# Sequence changes in a nanobody against a TOBE domain-containing protein

The target is a TOBE domain-containing protein from Dehalobacterium formicoaceticum.

Target sequence: MGTGKAENVFDAEIISEGDAKFALANGVKISVSTELEGRVKVSIAPEDIILSGGTFISSARNMLKGVVTDLKIGDRSVQVLLDIGIPLVVLITRQSLQDMNIQKGNELYAVFKTMAVKVIKP

Starting nanobody, numbered sequentially along the chain: QVQLVESGGGPVEAGGSLRLSCAASGRSDGNFLIAWFRQAPGKEREFLSVLLWLDGDTSIADSVKGRFTMSRDPAKITVYLQMNGLKPEDTAVYYCAAVPLIRLRHVDEPSSYTDWGQGTQVTVSS

Here is the predicted structure of the unmutated complex.
Amino acid sequence: MGTGKAENVFDAEIISEGDAKFALANGVKISVSTELEGRVKVSIAPEDIILSGGTFISSARNMLKGVVTDLKIGDRSVQVLLDIGIPLVVLITRQSLQDMNIQKGNELYAVFKTMAVKVIKP
Amino acid sequence: QVQLVESGGGPVEAGGSLRLSCAASGRSDGNFLIAWFRQAPGKEREFLSVLLWLDGDTSIADSVKGRFTMSRDPAKITVYLQMNGLKPEDTAVYYCAAVPLIRLRHVDEPSSYTDWGQGTQVTVSS
Repeated sequence: MGTGKAENVFDAEIISEGDAKFALANGVKISVSTELEGRVKVSIAPEDIILSGGTFISSARNMLKGVVTDLKIGDRSVQVLLDIGIPLVVLITRQSLQDMNIQKGNELYAVFKTMAVKVIKP
Repeated sequence: QVQLVESGGGPVEAGGSLRLSCAASGRSDGNFLIAWFRQAPGKEREFLSVLLWLDGDTSIADSVKGRFTMSRDPAKITVYLQMNGLKPEDTAVYYCAAVPLIRLRHVDEPSSYTDWGQGTQVTVSS
């Protein structure tokens, strides 16, 4: 049977602003490092995304504000569904969920490295 | 909860160097920030630098950029503040502080940090 693996894959367009490149996915700008141009797919593993209550200075990371829309609690892990303008899945531990009291409706930042974004031809 | 213990303070002559250490314990993941602050007599705590434990990424306050650097040793669960070119105005109690990322509000505000060390005194003589 096919697996229901959580994943973050979006259609996007590569845009440049100075020396920086972004993937524009349904109006959301995601900082990327790529030689590709034009239309692409971008992929971010749910386990490569961390949640933060605020931002901090980092030249190598995306920090995108979103709202928790759902929590899918599994045996060892929790999938946090976060609306950042596109539907993003973040994987955390059950211990993190308990420790941090994450709830539907919370505003949090999705934090992930520019280099964690895989840019793929369509 | 993170337990934090600073060390490495002491007297130093102007122009000299010191390396402060902050040993951390009590967390199993890397999703927290450790920051250095200092407090001179009669002044509020001043933000100096911050490190994301997960991968060691750092940021340094403009006031000490070029003189202070922050680093970590993941094997010892310890962060360091390397202070070069010390001046009498660097005299202060130096604190490390930690906050889980989920609870972060403003990185440069002492009130954002949930755990604090006891501090280590640095005294820079002319």

All structures and binding effects described here are computed, and none is measured.

## R27Q+L52V+I102N

With R27Q+L52V+I102N, the nanobody is predicted to grip the target far worse than the starting design, the initial running best. No reliable complex emerges. The binder's original Ile102, in CDR3, packs against target Leu51, Met100, Ile102 and Leu108, a greasy patch that probably suits polar asparagine poorly. The other two changes may share the blame.

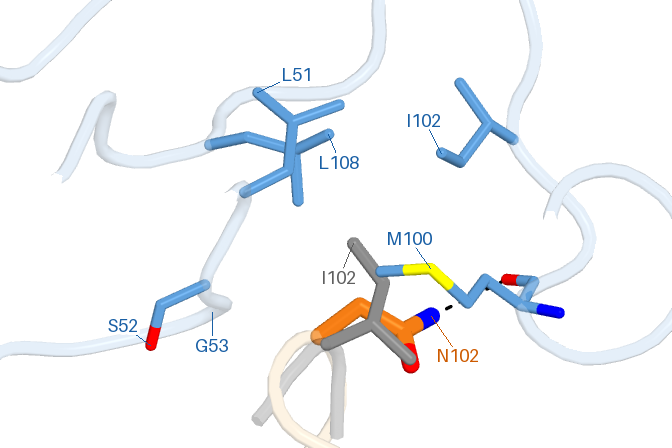
I102N near target Leu51, Met100 and Leu108, with the old side chain gray, the new one orange and target residues blue. These views use one predicted model apiece and draw its polar contacts as dashes; the description keeps to bonds found in a majority of the models.

## N31R+L54I+I102V

If N31R+L54I+I102V is tested, it should come out roughly level with the running best, which is retained. In CDR1, binder Arg31 rests on target Ile50 as asparagine did, and position 54 still only grazes it. The smaller binder Val102 keeps target Leu51 and Met100 but loses its other contacts. A new hydrogen bond from binder Asp29 to target Ser96 may compensate.

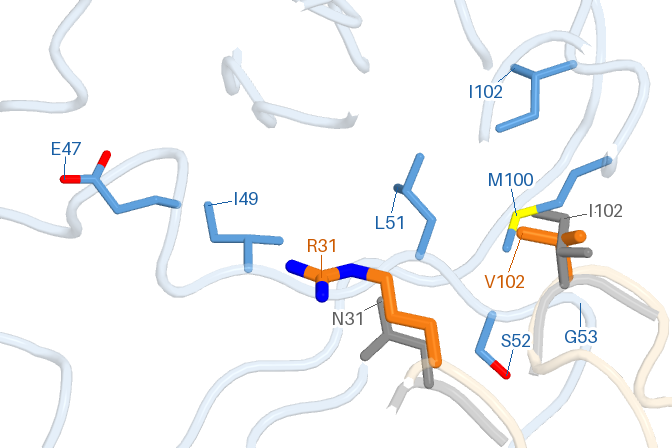
I102V and N31R with target Glu47, Leu51 and Met100.

## D55G+L101F+V107Q

Against the target, D55G+L101F+V107Q makes for a much worse predicted binder, with no dependable pose. Glycine removes the salt bridges from binder Asp55, in CDR2, to target Arg61 and Lys113. Phenylalanine may crowd the spot where binder Leu101 meets target Ile50, Ser52 and Phe56, and glutamine replaces a nonpolar contact with that same Phe56.

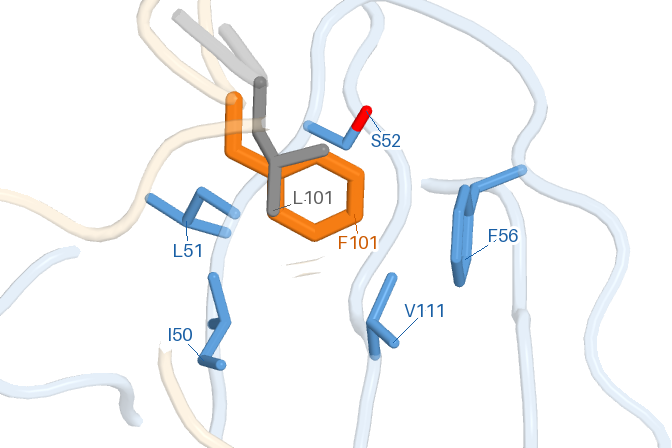
L101F beside target Ile50, Ser52 and Phe56.

## L33R+D55Y+L101G

The L33R+D55Y+L101G mutant's computed affinity falls sharply, and its placement is uncertain. Binder Leu33 and Leu101 both pack on target Phe56, so a charge at one and no side chain at the other plausibly strip that ring of cover. The binder's Asp55 salt bridges are also removed, and the three effects cannot be separated.

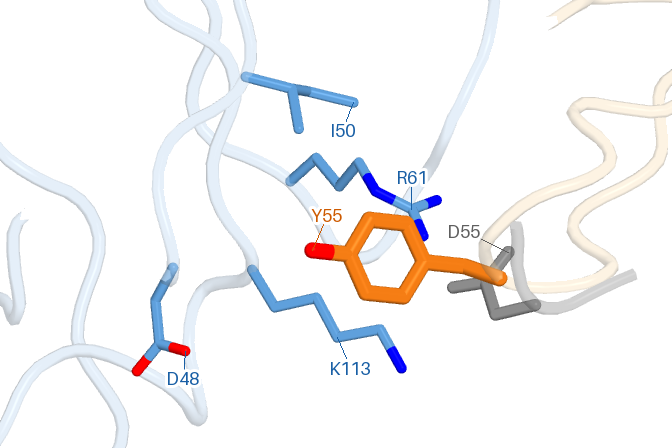
D55Y near target Arg61 and Lys113, with the mutant laid onto the earlier design's pose.

## L33K+D55N+R103K

L33K+D55N+R103K likely disfavors complex formation strongly, and no credible pose is found. A positive charge again replaces binder Leu33 beside target Phe56, while neutral Asn55 cannot form salt bridges. Binder Arg103 only brushes target Gly53, making its replacement a less obvious cause.

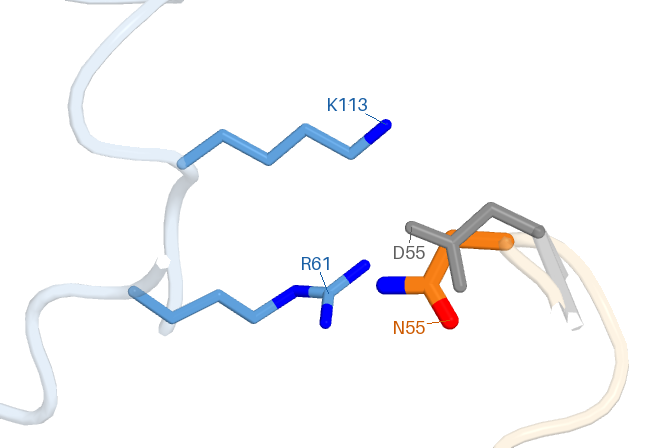
D55N near target Arg61 and Lys113, with the mutant overlaid on the earlier design's pose.

## N31R+L54I+I102P

With N31R+L54I+I102P, the modelled grip is far weaker and the pose unresolved. This mutant differs from the tolerated N31R+L54I+I102V only at binder position 102, which singles out proline. It lacks an amide hydrogen and restricts the backbone, probably distorting the stretch of CDR3 that pairs with target Gly53.

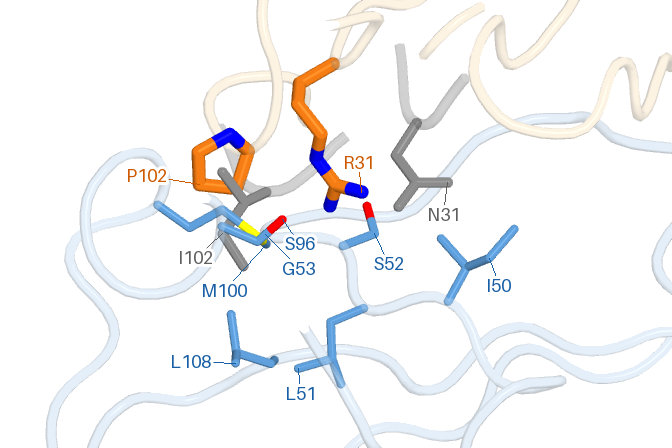
I102P and N31R with target Ile50, Leu51 and Gly53.

## N31T+D57N+I102M

If tested, N31T+D57N+I102M should come out behind the running best. Binder Thr31 loses contact with target Ile50. Binder Asn57 gives up aspartate's hydrogen bond to target Ser58 and salt bridge to Arg61, and binder Asp55 loses its bridge to target Lys113. Binder Met102 still occupies the greasy patch, so the polar losses are the likelier explanation.

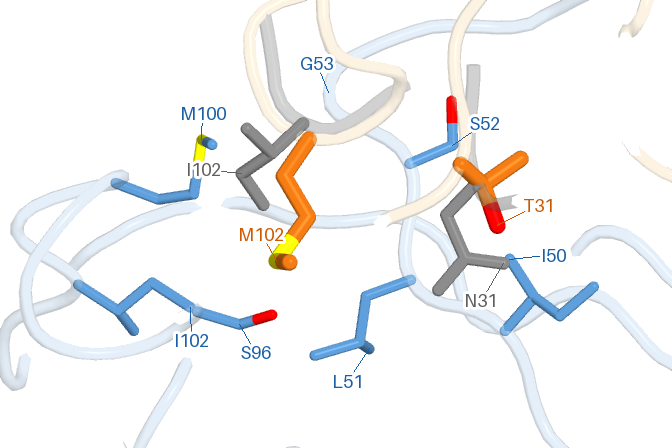
I102M and N31T with target Ile50, Leu51, Met100 and Ile102.

## L52K+D55L+V107Q

Against the target, L52K+D55L+V107Q is predicted to make a far worse binder, with no settled pose. Binder Leu52 and Val107 both lie against target Phe56, and both become polar or charged. Leucine at binder position 55 also forfeits the salt bridges.

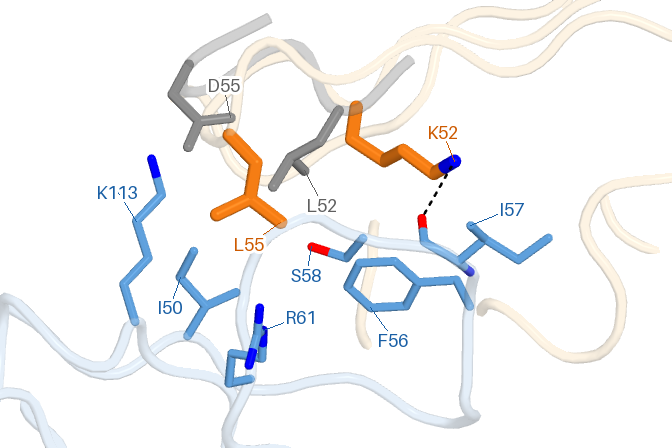
D55L and L52K near target Phe56, Arg61 and Lys113.

## R27Y+N31R+D55Y

The R27Y+N31R+D55Y mutant's predicted affinity increases, and it becomes the running best. Binder Arg31 packs on target Ile50 and hydrogen-bonds to the Glu47 backbone, while binder Tyr27 makes no lasting contact. Binder Tyr55 forgoes the salt bridges but lies against target Lys113, whose long aliphatic stem suits a ring.

Binder Asp57 trades its bridge to target Arg61 for packing on Ser58 and hydrogen bonds to Ser59. Although binder Leu33 and Val107 slip off target Phe56, the combination is favorable, so these salt bridges appear dispensable.

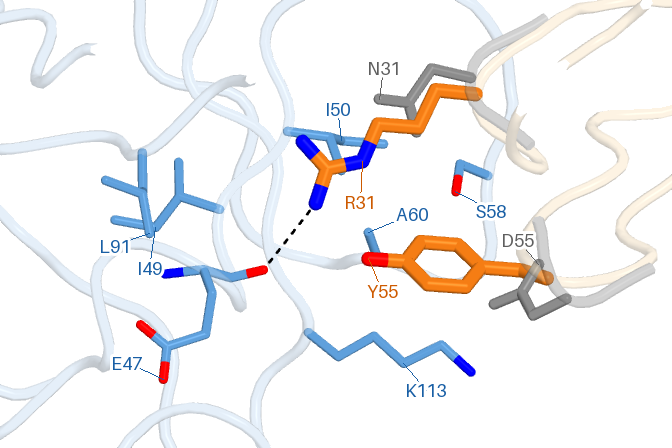
D55Y and N31R with target Glu47, Ile50, Ala60 and Lys113.

## S59Q+I102M

S59Q+I102M likely favors complex formation, and both changes join the running best. Binder Gln59 packs on target Ile57, as serine did. Flexible binder Met102 fits against target Leu51, Met100 and Ile102, though it loses Leu108 and the backbone bond to Gly53. Binder Val107 returns to target Phe56. The contacts do not clearly explain the gain.

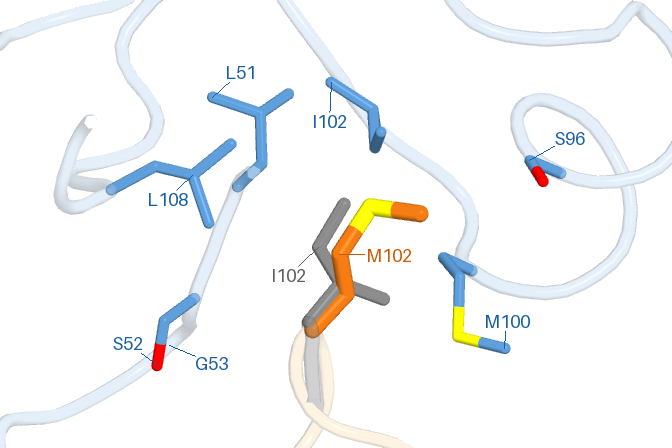
I102M among target Leu51, Met100, Ile102 and Leu108.

## Y55P+L104F

With Y55P+L104F, the nanobody is expected to hold the target far worse, and no trustworthy pose remains. Proline removes the binder ring that packs on target Ala60 and Lys113 and may bend CDR2. Phenylalanine may fit poorly where binder Leu104 lies against target Gly54 and Phe56.

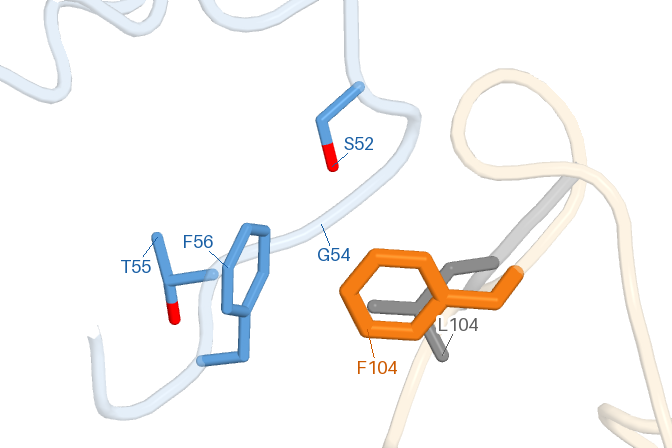
L104F beside target Gly54, Thr55 and Phe56.

## Y27R+D29I+L101S

If Y27R+D29I+L101S is tested, it should trail the running best. Binder Arg27 gains a salt bridge to target Asp99, and binder Ile29 makes no stable contact. Binder Ser101 exchanges packing on target Ile50 and Phe56 for hydrogen bonds to the Leu51 backbone and Ser52. Binder Arg31 also leaves target Ile50, which may contribute, but the contacts do not identify the costly change.

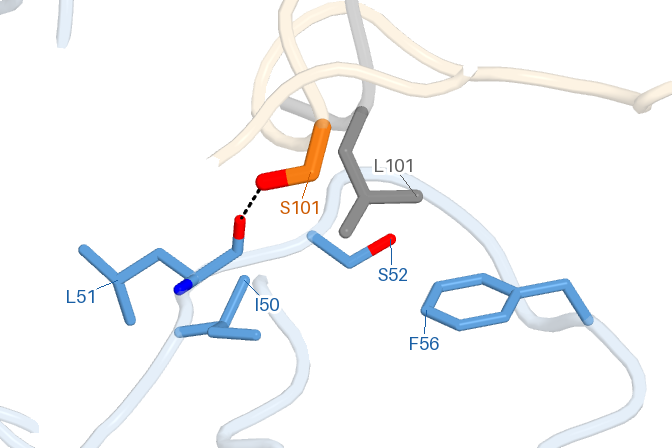
L101S with target Ile50, Leu51, Ser52 and Phe56.

## L52I+Y55F

Against the target, L52I+Y55F makes for an essentially unchanged binder in the predictions, and neither change is kept. Binder Ile52 preserves the contact with target Phe56. Binder Phe55 keeps target Ala60 and Lys113 and adds Phe56 and Val111, suggesting that the ring matters more than tyrosine's hydroxyl.

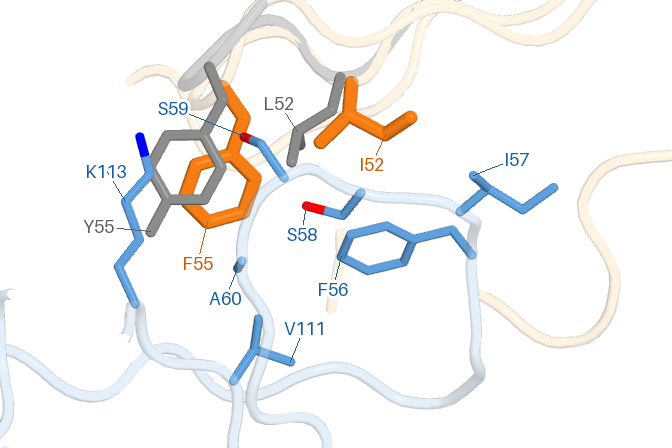
Y55F and L52I with target Phe56, Ala60, Val111 and Lys113.

## L52R+L101T+R103N

The L52R+L101T+R103N mutant's modelled affinity drops steeply, leaving no convincing pose. Arginine at binder position 52 puts a charge beside target Phe56, and branched Thr101 alters the binder's fit against target Ser52. Binder Arg103, which in the running best packs on target Met100 and bonds to the Asp99 backbone, gives way to a much shorter residue.

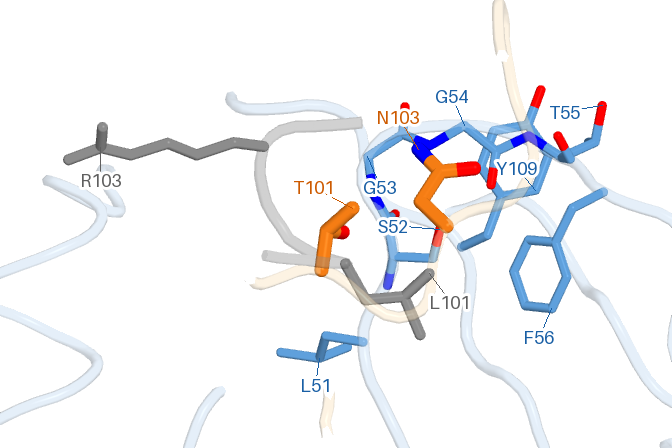
L101T and R103N near target Ser52, Gly53 and Phe56, with the mutant placed on the earlier design's pose.

## Y55D+L104V

Y55D+L104V likely disfavors complex formation to a large degree. Binder Asp55 restores the bridge to target Arg61 but loses the ring's packing, and binder Asp57 loses its hydrogen bonds to target Ser59. The shorter binder Val104 keeps target Gly54 but no longer reaches Phe56. One salt bridge apparently cannot offset these losses.

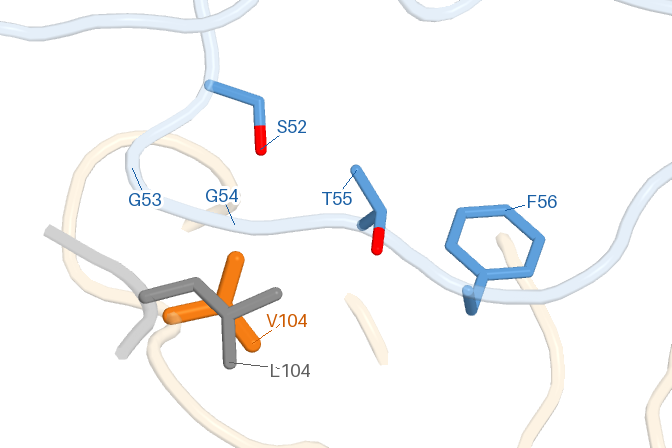
L104V beside target Gly54 and Phe56.

## L104N+V107L

With L104N+V107L, the predicted grip is much weaker. Binder Asn104 adds hydrogen bonds to target Ser52 and the Gly53 and Gly54 backbone, but gives up packing on Gly54 and Phe56. Since binder Leu107 still touches target Phe56, the lost leucine at 104 is the likelier cause. New hydrogen bonds may simply replace bonds to water.

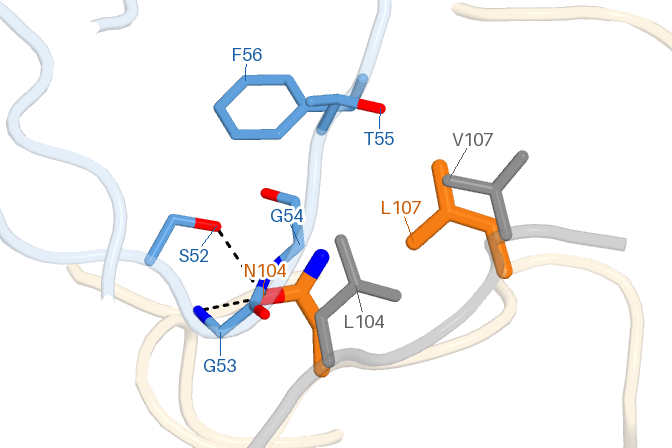
L104N and V107L with target Ser52, Gly53, Gly54 and Phe56.

## D57E+L104Y+V107I

If tested, D57E+L104Y+V107I should finish far behind the running best. Binder Glu57 keeps most of aspartate's contacts with target Ser58 and Ser59. Binder Tyr104 packs on target Gly54 and Phe56 and bonds to the Thr55 backbone, but the backbone pairing with Gly54 is lost, and binder Ile107 leaves the target. The larger ring may displace CDR3.

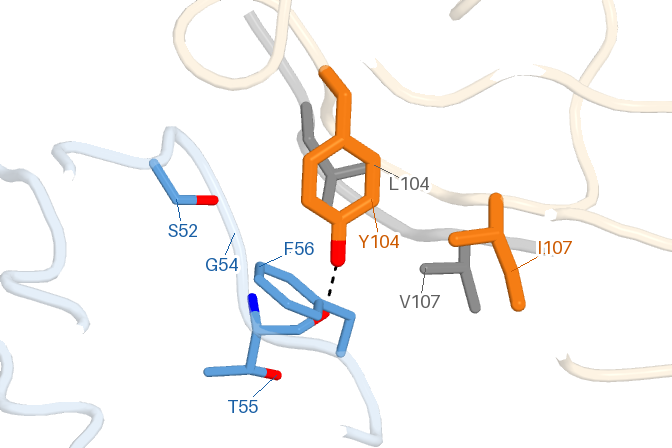
L104Y and V107I with target Gly54, Thr55 and Phe56.

## T58A+L101S+R105K

Against the target, T58A+L101S+R105K makes for a better predicted binder, and all three changes are kept. Binder Ser101 again hydrogen-bonds to the target's Leu51 backbone and Ser52 while pairing with Gly53; a small hydroxyl suits this exposed strand edge. Binder Leu33 regains target Phe56. Binder Ala58 makes no steady contact, and Lys105 only skims the target. Because L101S also appears in a weaker mutant, its benefit is uncertain and may depend on the accompanying changes.

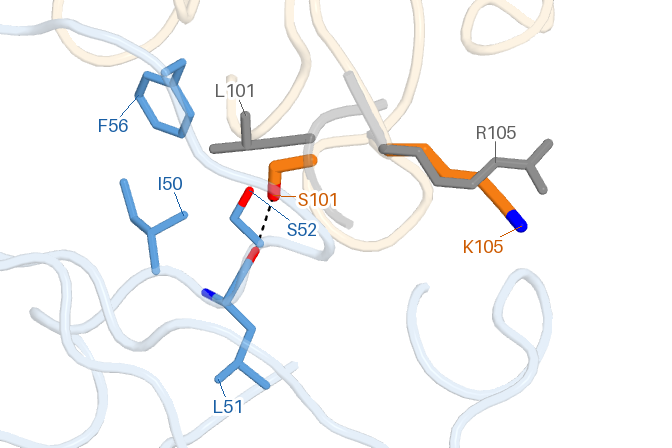
L101S against target Ile50, Leu51, Ser52 and Phe56.

## The overall best design

The best design carries R27Y+N31R+D55Y+T58A+S59Q+L101S+I102M+R105K. It is predicted to bind far better than the starting nanobody, with a confidently modelled interface.

Final sequence: QVQLVESGGGPVEAGGSLRLSCAASGYSDGRFLIAWFRQAPGKEREFLSVLLWLYGDAQIADSVKGRFTMSRDPAKITVYLQMNGLKPEDTAVYYCAAVPSMRLKHVDEPSSYTDWGQGTQVTVSS

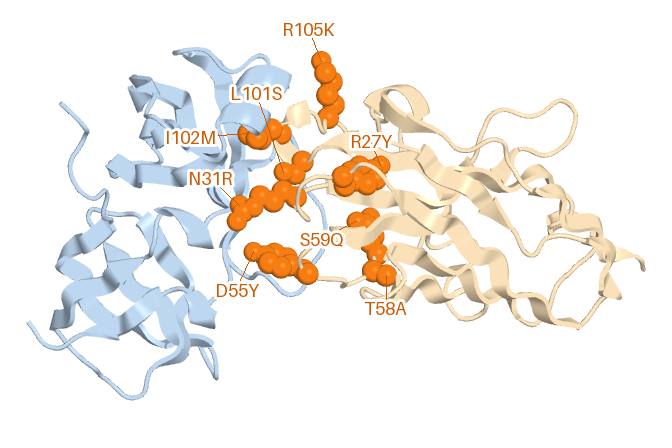
The whole final complex, with the target pale blue, the binder pale orange and side chains that differ from the start as orange spheres.

## What the target wants from a binder

The predictions favor a CDR3 whose backbone pairs with target Gly53 and Gly54 through binder positions 101 and 104. Serine or leucine can serve at 101. Position 102 suits methionine, isoleucine or valine against target Leu51 and Met100, and Arg103 reaches target Asp99 and Met100. Leucine is preferred at 104, where every replacement accompanies a large predicted loss, though always alongside other changes.

Target Phe56 favors aliphatic neighbors at binder positions 33, 52, 104 and 107. Elsewhere, the predictions favor an aromatic ring at binder position 55 against target Ala60 and Lys113, and binder Asp57 beside target Ser58 and Ser59. Binder Arg31 reaches the target's Glu47 backbone, and binder Gln59 meets target Ile57.

The predictions discourage proline at binder position 102 most clearly. Asparagine there, and charged or polar replacements at 33, 52 and 107, appear only in much weaker mutants. Extra salt bridges or hydrogen bonds do not by themselves ensure stronger predicted binding.